# Designing a minibinder for a Methanomassiliicoccales heme-binding protein

The target is a heme-binding protein from Methanomassiliicoccales.

Target sequence: MKHLGDAELRRYDDLVLATVYDMDDDEAFSLLFQYMNGNNDQESKLPMTAPVVSRSGEPADPDPEGMMAFMLPSDVKFAEAPKPLDPRAVLELKEGGLFAVMRLSGRAGRVDVQGRTEDLKAELKEADYVMDGRPFLMRYSSPFTSGFMRHNEVAVRVVPGPEKRE

Starting binder sequence: SGEEMARIRKLGDELVAIAMSGPMTDEKVEEMVRKIEPLVDKYLPKVYGKPFADLPLEDRKEFARDLILAFMVEFNRQ

Backbone model:
Amino acid sequence: MKHLGDAELRRYDDLVLATVYDMDDDEAFSLLFQYMNGNNDQESKLPMTAPVVSRSGEPADPDPEGMMAFMLPSDVKFAEAPKPLDPRAVLELKEGGLFAVMRLSGRAGRVDVQGRTEDLKAELKEADYVMDGRPFLMRYSSPFTSGFMRHNEVAVRVVPGPEKRE
Amino acid sequence: SGEEMARIRKLGDELVAIAMSGPMTDEKVEEMVRKIEPLVDKYLPKVYGKPFADLPLEDRKEFARDLILAFMVEFNRQ
């Protein structure tokens, strides 16, 4: 694990996501939850995984499309994933690679997430990394670990900047 | 403890049943929040700095959704 100030560099594999866009959080959760629990073309129940991935539709974003996504299990290939029956949910392949990740303490309100995202961008510029995609929020929770603590992270896929490409 | 774990499992089953019963309505969210409040106040009173019921509604809803996921991940429901 490599640190860039408050950020960490992590390598992630490709992920299969079930995603909804521009939907109220309660409605999005319900739709994705039902998808994972049999509301799909295979009537299959998929093991629930953490984290939940999201992005707010922020007004300052040039493309302010909000989203929520659940990760499918790592052993499910994109081509073989059950298809959602509700057309508002779509399957997406999120390309793996190098990601910069920064933890938020406490709740992940819109202002908190926006501010932490700006912190992440500043750390990347300082360390000569370039974003390769849009930042997103990852939410984790576990009621039974010693941490019985929720934590949240902002993340973005990155590539080395011009000075590192030597 | 075994008795507390059994109560937590029962709570988890109830929350999952609500989530699976159809679209998430305000009434279902309020029911879930009421069911989790005693557990949070017993085990997490200092994490939020105040009683769970005094948190903004959106924060309580988000906690409830996260707790449903945590139960599903931890208990491996099929």

All structures here are computed, and every effect on binding is a prediction drawn from them rather than a measurement.

## Helix 3 and the target's F144 loop

The first variant makes the swap A70G in binder helix 3, where the alanine rests against target S141, S142 and P143. The sequence containing A70G is predicted to bind more tightly and becomes the best design so far. Glycine only grazes the loop, but binder R9 now reaches target F144, and binder L39 and Y43 reach target F148. Removing a nonpolar methyl from beside the serines may let the surrounding surfaces settle together.

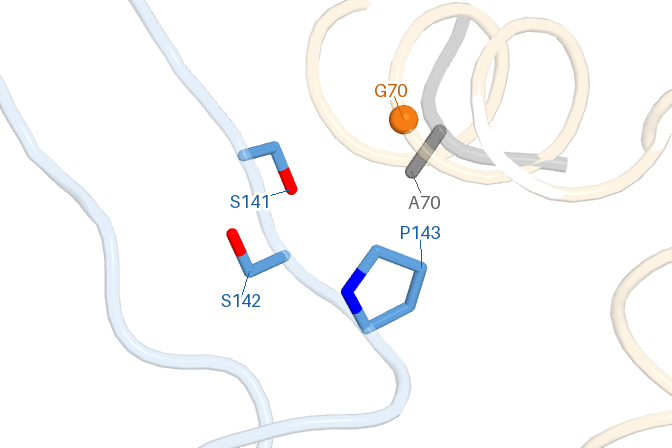
A70G beside target S141, S142 and P143, with the old side chain in gray, the new one in orange and target residues in blue. Here and below, any dashes link polar atoms that lie close in one sampled model; the text goes by what most predictions agree on, which may be fewer bonds.

Next door, F71M replaces a ring that lies against target P143 and F144. I'd call F71M a predicted loser for binding, and it is dropped. Methionine keeps only the proline contact, and binder I8 and R9 also lose hold of F144. The ring probably anchors a cluster that a flexible chain cannot hold together.

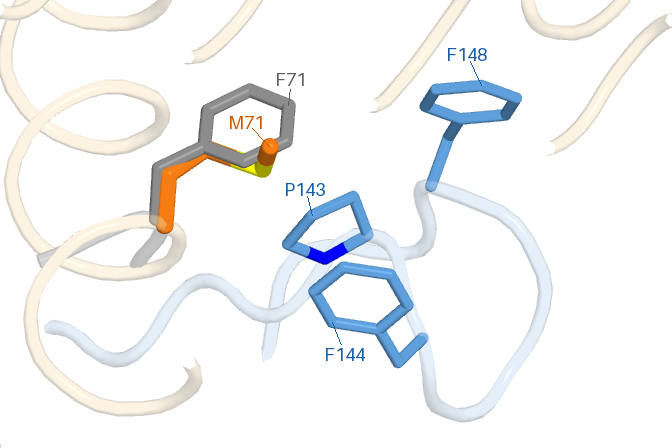
F71M with target P143, F144 and F148.

## Helix 1 and the target's F33 helix

A19L changes a helix 1 residue that touches target F33 and hydrogen-bonds through its backbone to Q34. The predicted binding verdict is an improvement, so A19L is carried forward. Leucine keeps both interactions and extends to target F29 and S30, while binder V16 joins in at F33. The larger hydrophobic group likely fills space beside the two aromatic rings.

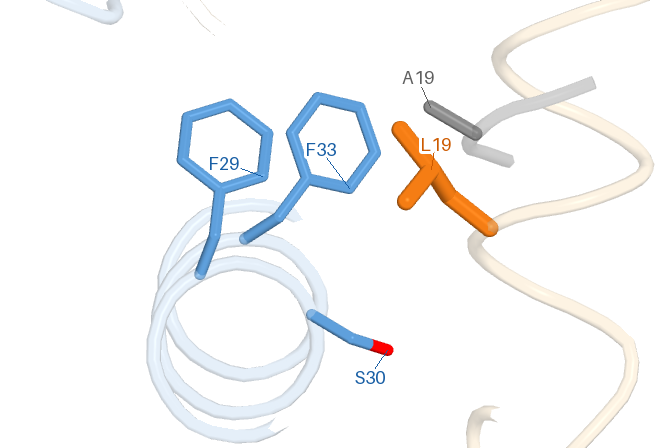
A19L with target F29, S30 and F33.

The neighboring swap, M20R, replaces a methionine spread across target F33, Q34 and N37. On the matter of M20R, modeled binding suffers, and methionine stays. Arginine still meets F33 and hydrogen-bonds to N37, but it gives up Q34, and binder V16 leaves F33. One polar bond apparently does not repay the lost packing.

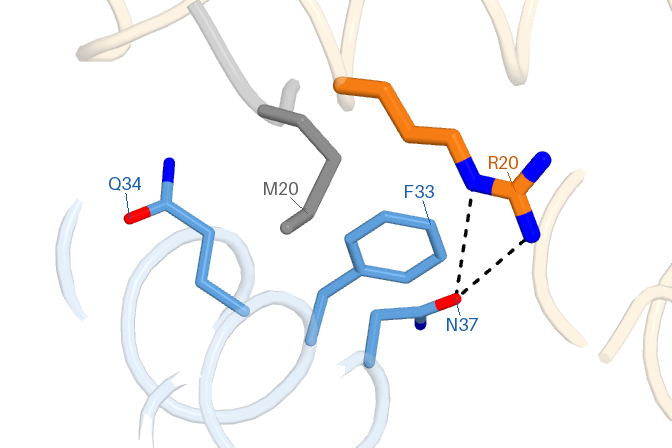
M20R with target F33, Q34 and N37.

## The far end of helix 3 and the tail

G70S puts a side chain back where glycine skims target S141 and P143. No effect on affinity is expected, and glycine is retained. Serine touches target S142 and hydrogen-bonds to it, which may offset the cost of its bulk. Since serine matches glycine where alanine falls short, polarity seems to matter here as well as size.

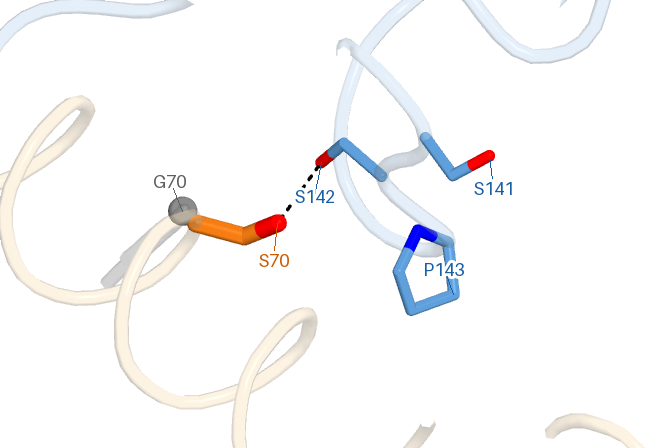
G70S with target S141, S142 and P143.

F71P returns to the binder ring that sits on target P143 and F144. Predicted affinity for this variant goes down sharply, and it is discarded. Proline makes no lasting contact with the target, and the binder moves to a different position. Besides removing the ring, proline lacks a backbone NH and probably distorts helix 3.

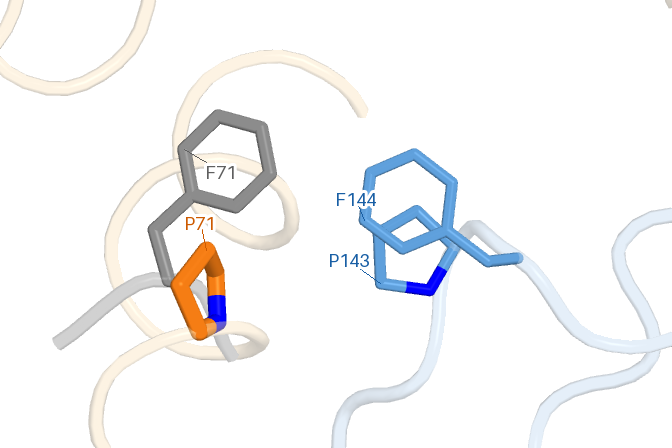
F71P with target P143 and F144.

Q78W alters the binder's last residue, which only brushes target K45 and P47. The sequence containing Q78W is predicted to bind about as tightly as the best design so far, and it is not kept. Tryptophan finds no stable partner. A large hydrophobic group presumably offers little at a terminus where nothing holds it against the target.

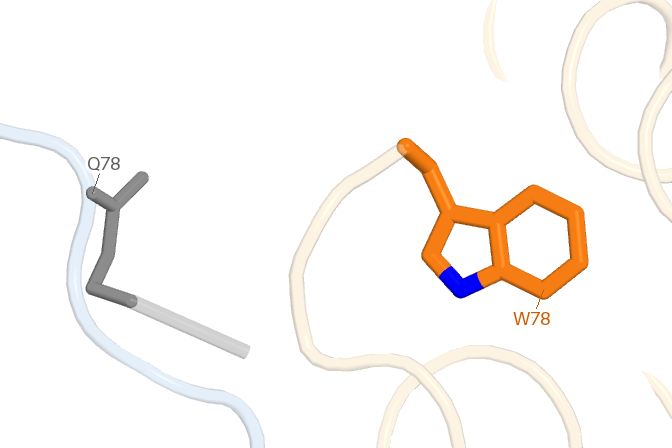
Q78W, with the old binder laid onto the new pose and no target residue near enough to draw.

## The acidic edge at D26 and the aromatic patches

In binder helix 2, V29L replaces a valine that leans on target D26. I'd call V29L a loser for modeled binding, so valine remains. Leucine still touches D26, but binder E58 now lies close to that aspartate too. The longer side chain may nudge the binder into an arrangement where these negative charges repel.

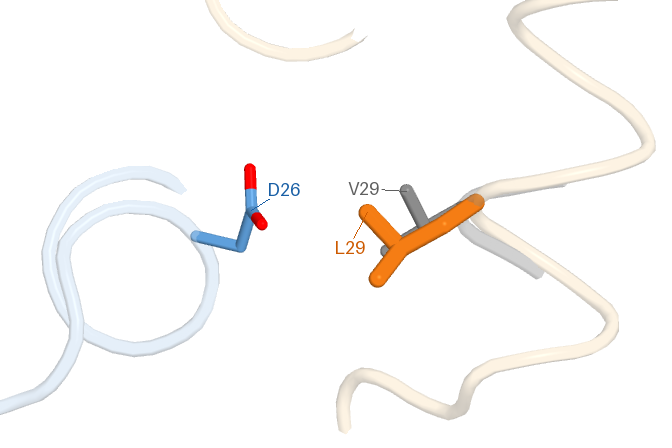
V29L with target D26.

K61I, in helix 3, replaces a lysine that forms a salt bridge with the same target D26. The computed binding verdict is worse, and the swap is set aside. Isoleucine makes only glancing contact with the aspartate. The missing salt bridge need not be the cause, since isoleucine also branches at its β-carbon, a shape that can sit awkwardly in a helix.

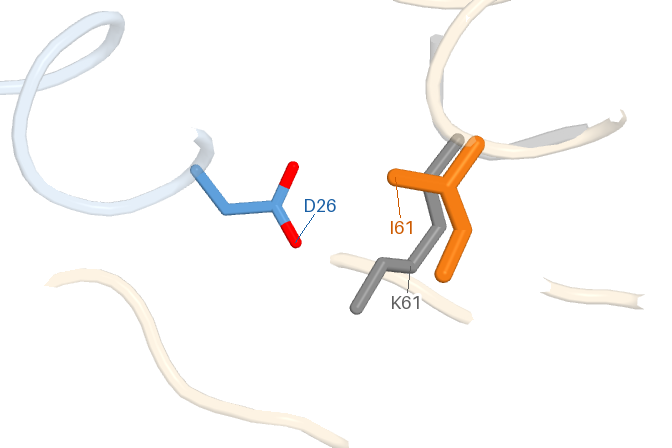
K61I with target D26.

Farther along helix 3, E74M replaces a glutamate lying against target F144. On the matter of E74M, predicted binding is essentially unaffected, and glutamate stays. Methionine makes the same contact. The ring probably meets the hydrocarbon stem that both side chains share, leaving the charge at the tip of little consequence.

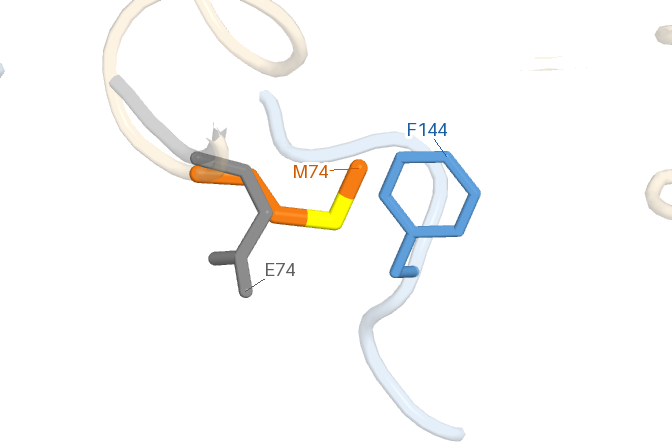
E74M with target F144.

L19G removes the helix 1 side chain that spans target F29, S30 and F33. The expected effect on affinity is strongly detrimental, so leucine is kept. Glycine hardly reaches F33 and Q34, and the contacts from binder V16 to F33 and from binder M20 to Q34 disappear. The progression from glycine through alanine to leucine suggests that hydrophobic filling matters here, although glycine may also loosen the helix.

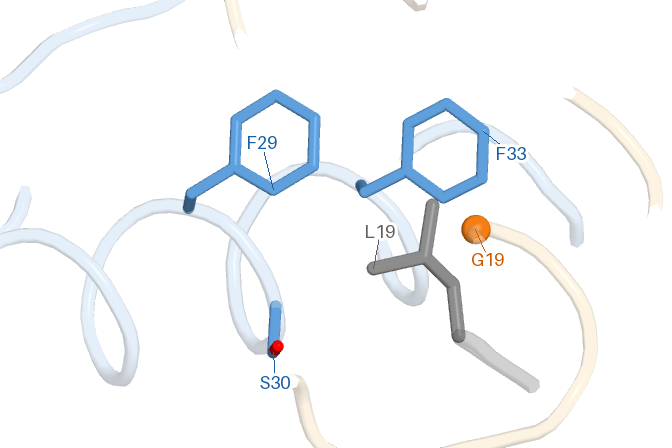
L19G with target F29, S30 and F33.

M20F puts a ring in place of the binder methionine that covers target F33, Q34 and N37. Predicted affinity for the M20F variant falls steeply, and it goes no further. Phenylalanine touches F33 and N37 but, like arginine, misses Q34. That small change hardly explains so large a drop, though a rigid ring may follow this surface less well than a pliable methionine.

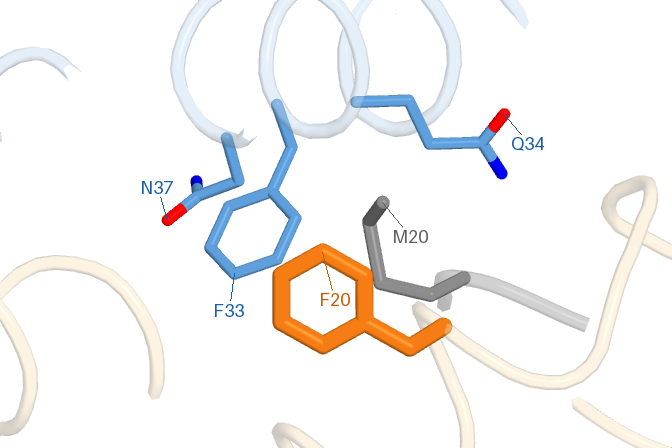
M20F with target F33, Q34 and N37.

V29E brings a charge to the helix 2 position that rests on target D26. The sequence containing V29E is predicted to bind more loosely and is dropped. Glutamate keeps the contact, but both it and binder E58 now sit near the aspartate, and binder F71 loses target F144. Repulsion between like charges plausibly adds to the cost of giving up valine's shape.

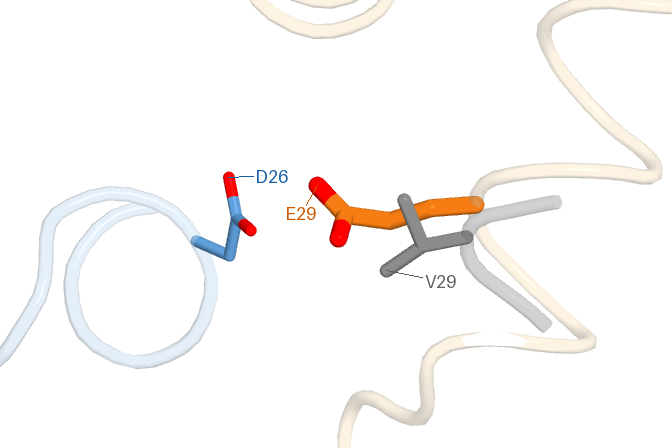
V29E with target D26.

K61L again replaces the binder lysine paired with target D26. I'd call K61L a predicted winner for binding, and it becomes the best design so far. Leucine itself has no persistent target contact. Elsewhere, binder E62 trades its salt bridge with target R139 for a hydrogen bond to the backbone of target A108, and the backbone of binder L19 bonds to target S30.

The lysine's salt bridge thus appears dispensable. Leucine favors helices more than isoleucine does, so the gain may come indirectly from a better-supported helix 3.

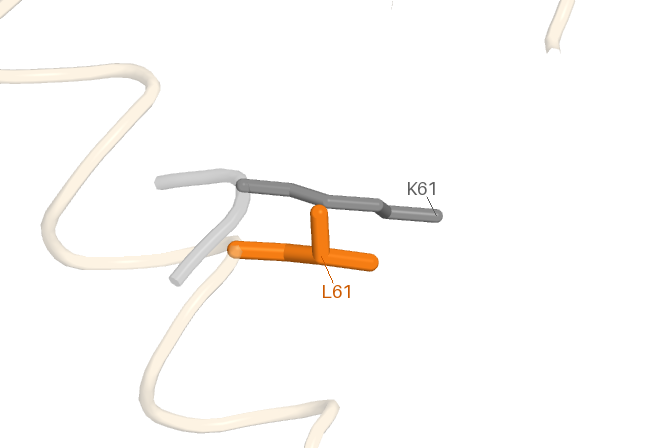
K61L, with the old binder laid onto the new pose and no target residue near enough to draw.

## The rim and center of the interface

The next variant combines I8F and R77H. Binder I8, in helix 1, touches target F144, while binder R77, in the tail, lightly skirts target P47, M48, T49 and A50. The predicted binding verdict for the pair is much worse, and neither swap is kept.

F8 still meets F144 and H77 settles against P47, but binder D66 loses its hydrogen bonds to target S141 and N152, and binder E62 loses its bond to target A108. Disruption of this polar network may account for the drop, though the two swaps cannot be judged separately.

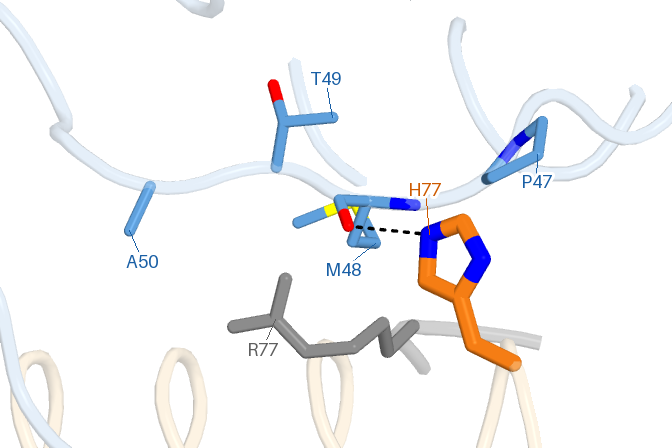
R77H with target P47, M48, T49 and A50.

L67F and L69F arrive together in helix 3. Binder L67 contacts target P143 and F148, and binder L69 contacts target F29, V52 and R139. On the matter of this double swap, predicted binding improves, and both are carried forward.

F67 keeps the same partners, while F69 holds on to F29 and exchanges V52 and R139 for target D25 and M68. Broader rings probably suit these two patches, each built around a target phenylalanine, but either swap could supply most of the gain.

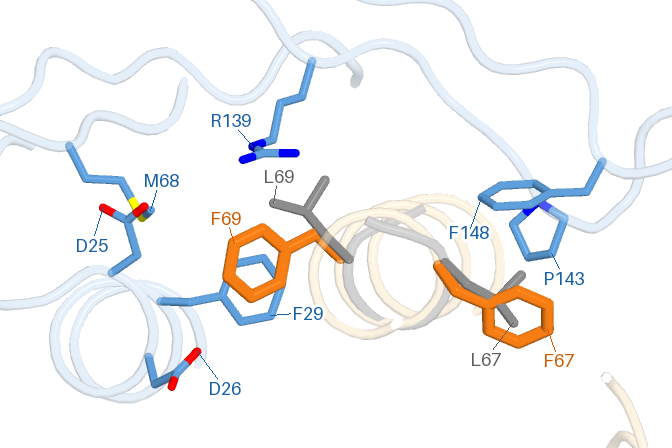
L67F and L69F with target D25, D26, F29, M68, R139, P143 and F148.

V29A shortens the helix 2 valine that touches target D26. The expected effect on affinity is detrimental, so valine stays. Alanine still reaches D26, but binder L19 loses its backbone bond to target S30, and binder E62 swings from target A108 back to R139. With larger, smaller and charged replacements all faring worse, valine's shape seems to help position the binder.

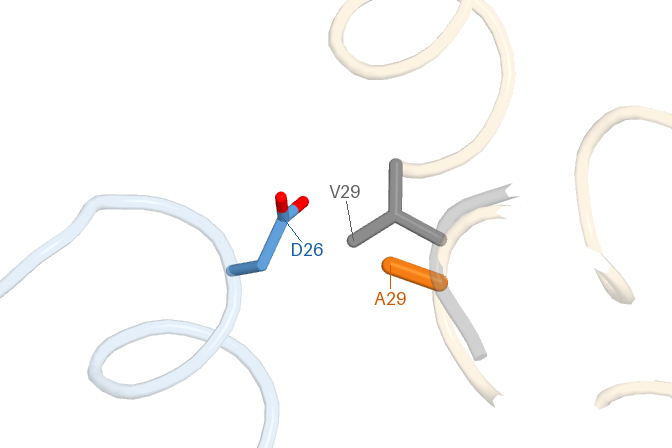
V29A with target D26.

## The whole interface

The best design overall carries A19L, K61L, L67F, L69F and A70G. It is predicted to bind far better than the starting design, and its interface is modeled with confidence.

Final binder sequence: SGEEMARIRKLGDELVAILMSGPMTDEKVEEMVRKIEPLVDKYLPKVYGKPFADLPLEDRLEFARDFIFGFMVEFNRQ

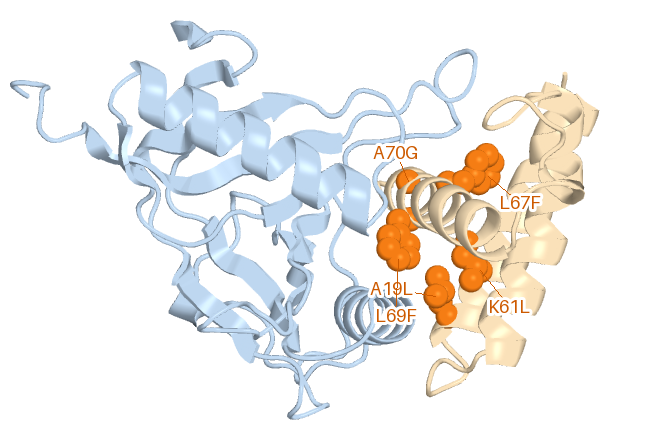
The final complex, with the target in pale blue, the binder in pale orange and side chains that differ from the start as orange spheres.

The predictions favor a binder that covers two hydrophobic patches. Around target F29 and F33, they favor leucine at binder position 19 and flexible methionine at 20, supported by V16 and M72. Around target P143, F144 and F148, they favor an aromatic ring at binder position 71, with glycine or serine at 70. Phenylalanines at 67 and 69, favored as a pair, serve one patch each.

Polar contacts complete the modeled interface. Binder D59, E62 and D66 form salt bridges with the target's R107, R139 and R150 cluster, and binder R65 pairs with target D26. Near that aspartate, the predictions prefer valine at binder position 29 and leucine at 61.

They disfavor glycine at binder position 19, arginine or phenylalanine at 20, leucine, alanine or glutamate at 29, isoleucine at 61, methionine and especially proline at 71, and the combination of I8F with R77H. Added hydrophobicity at 74 or 78 brings no expected gain.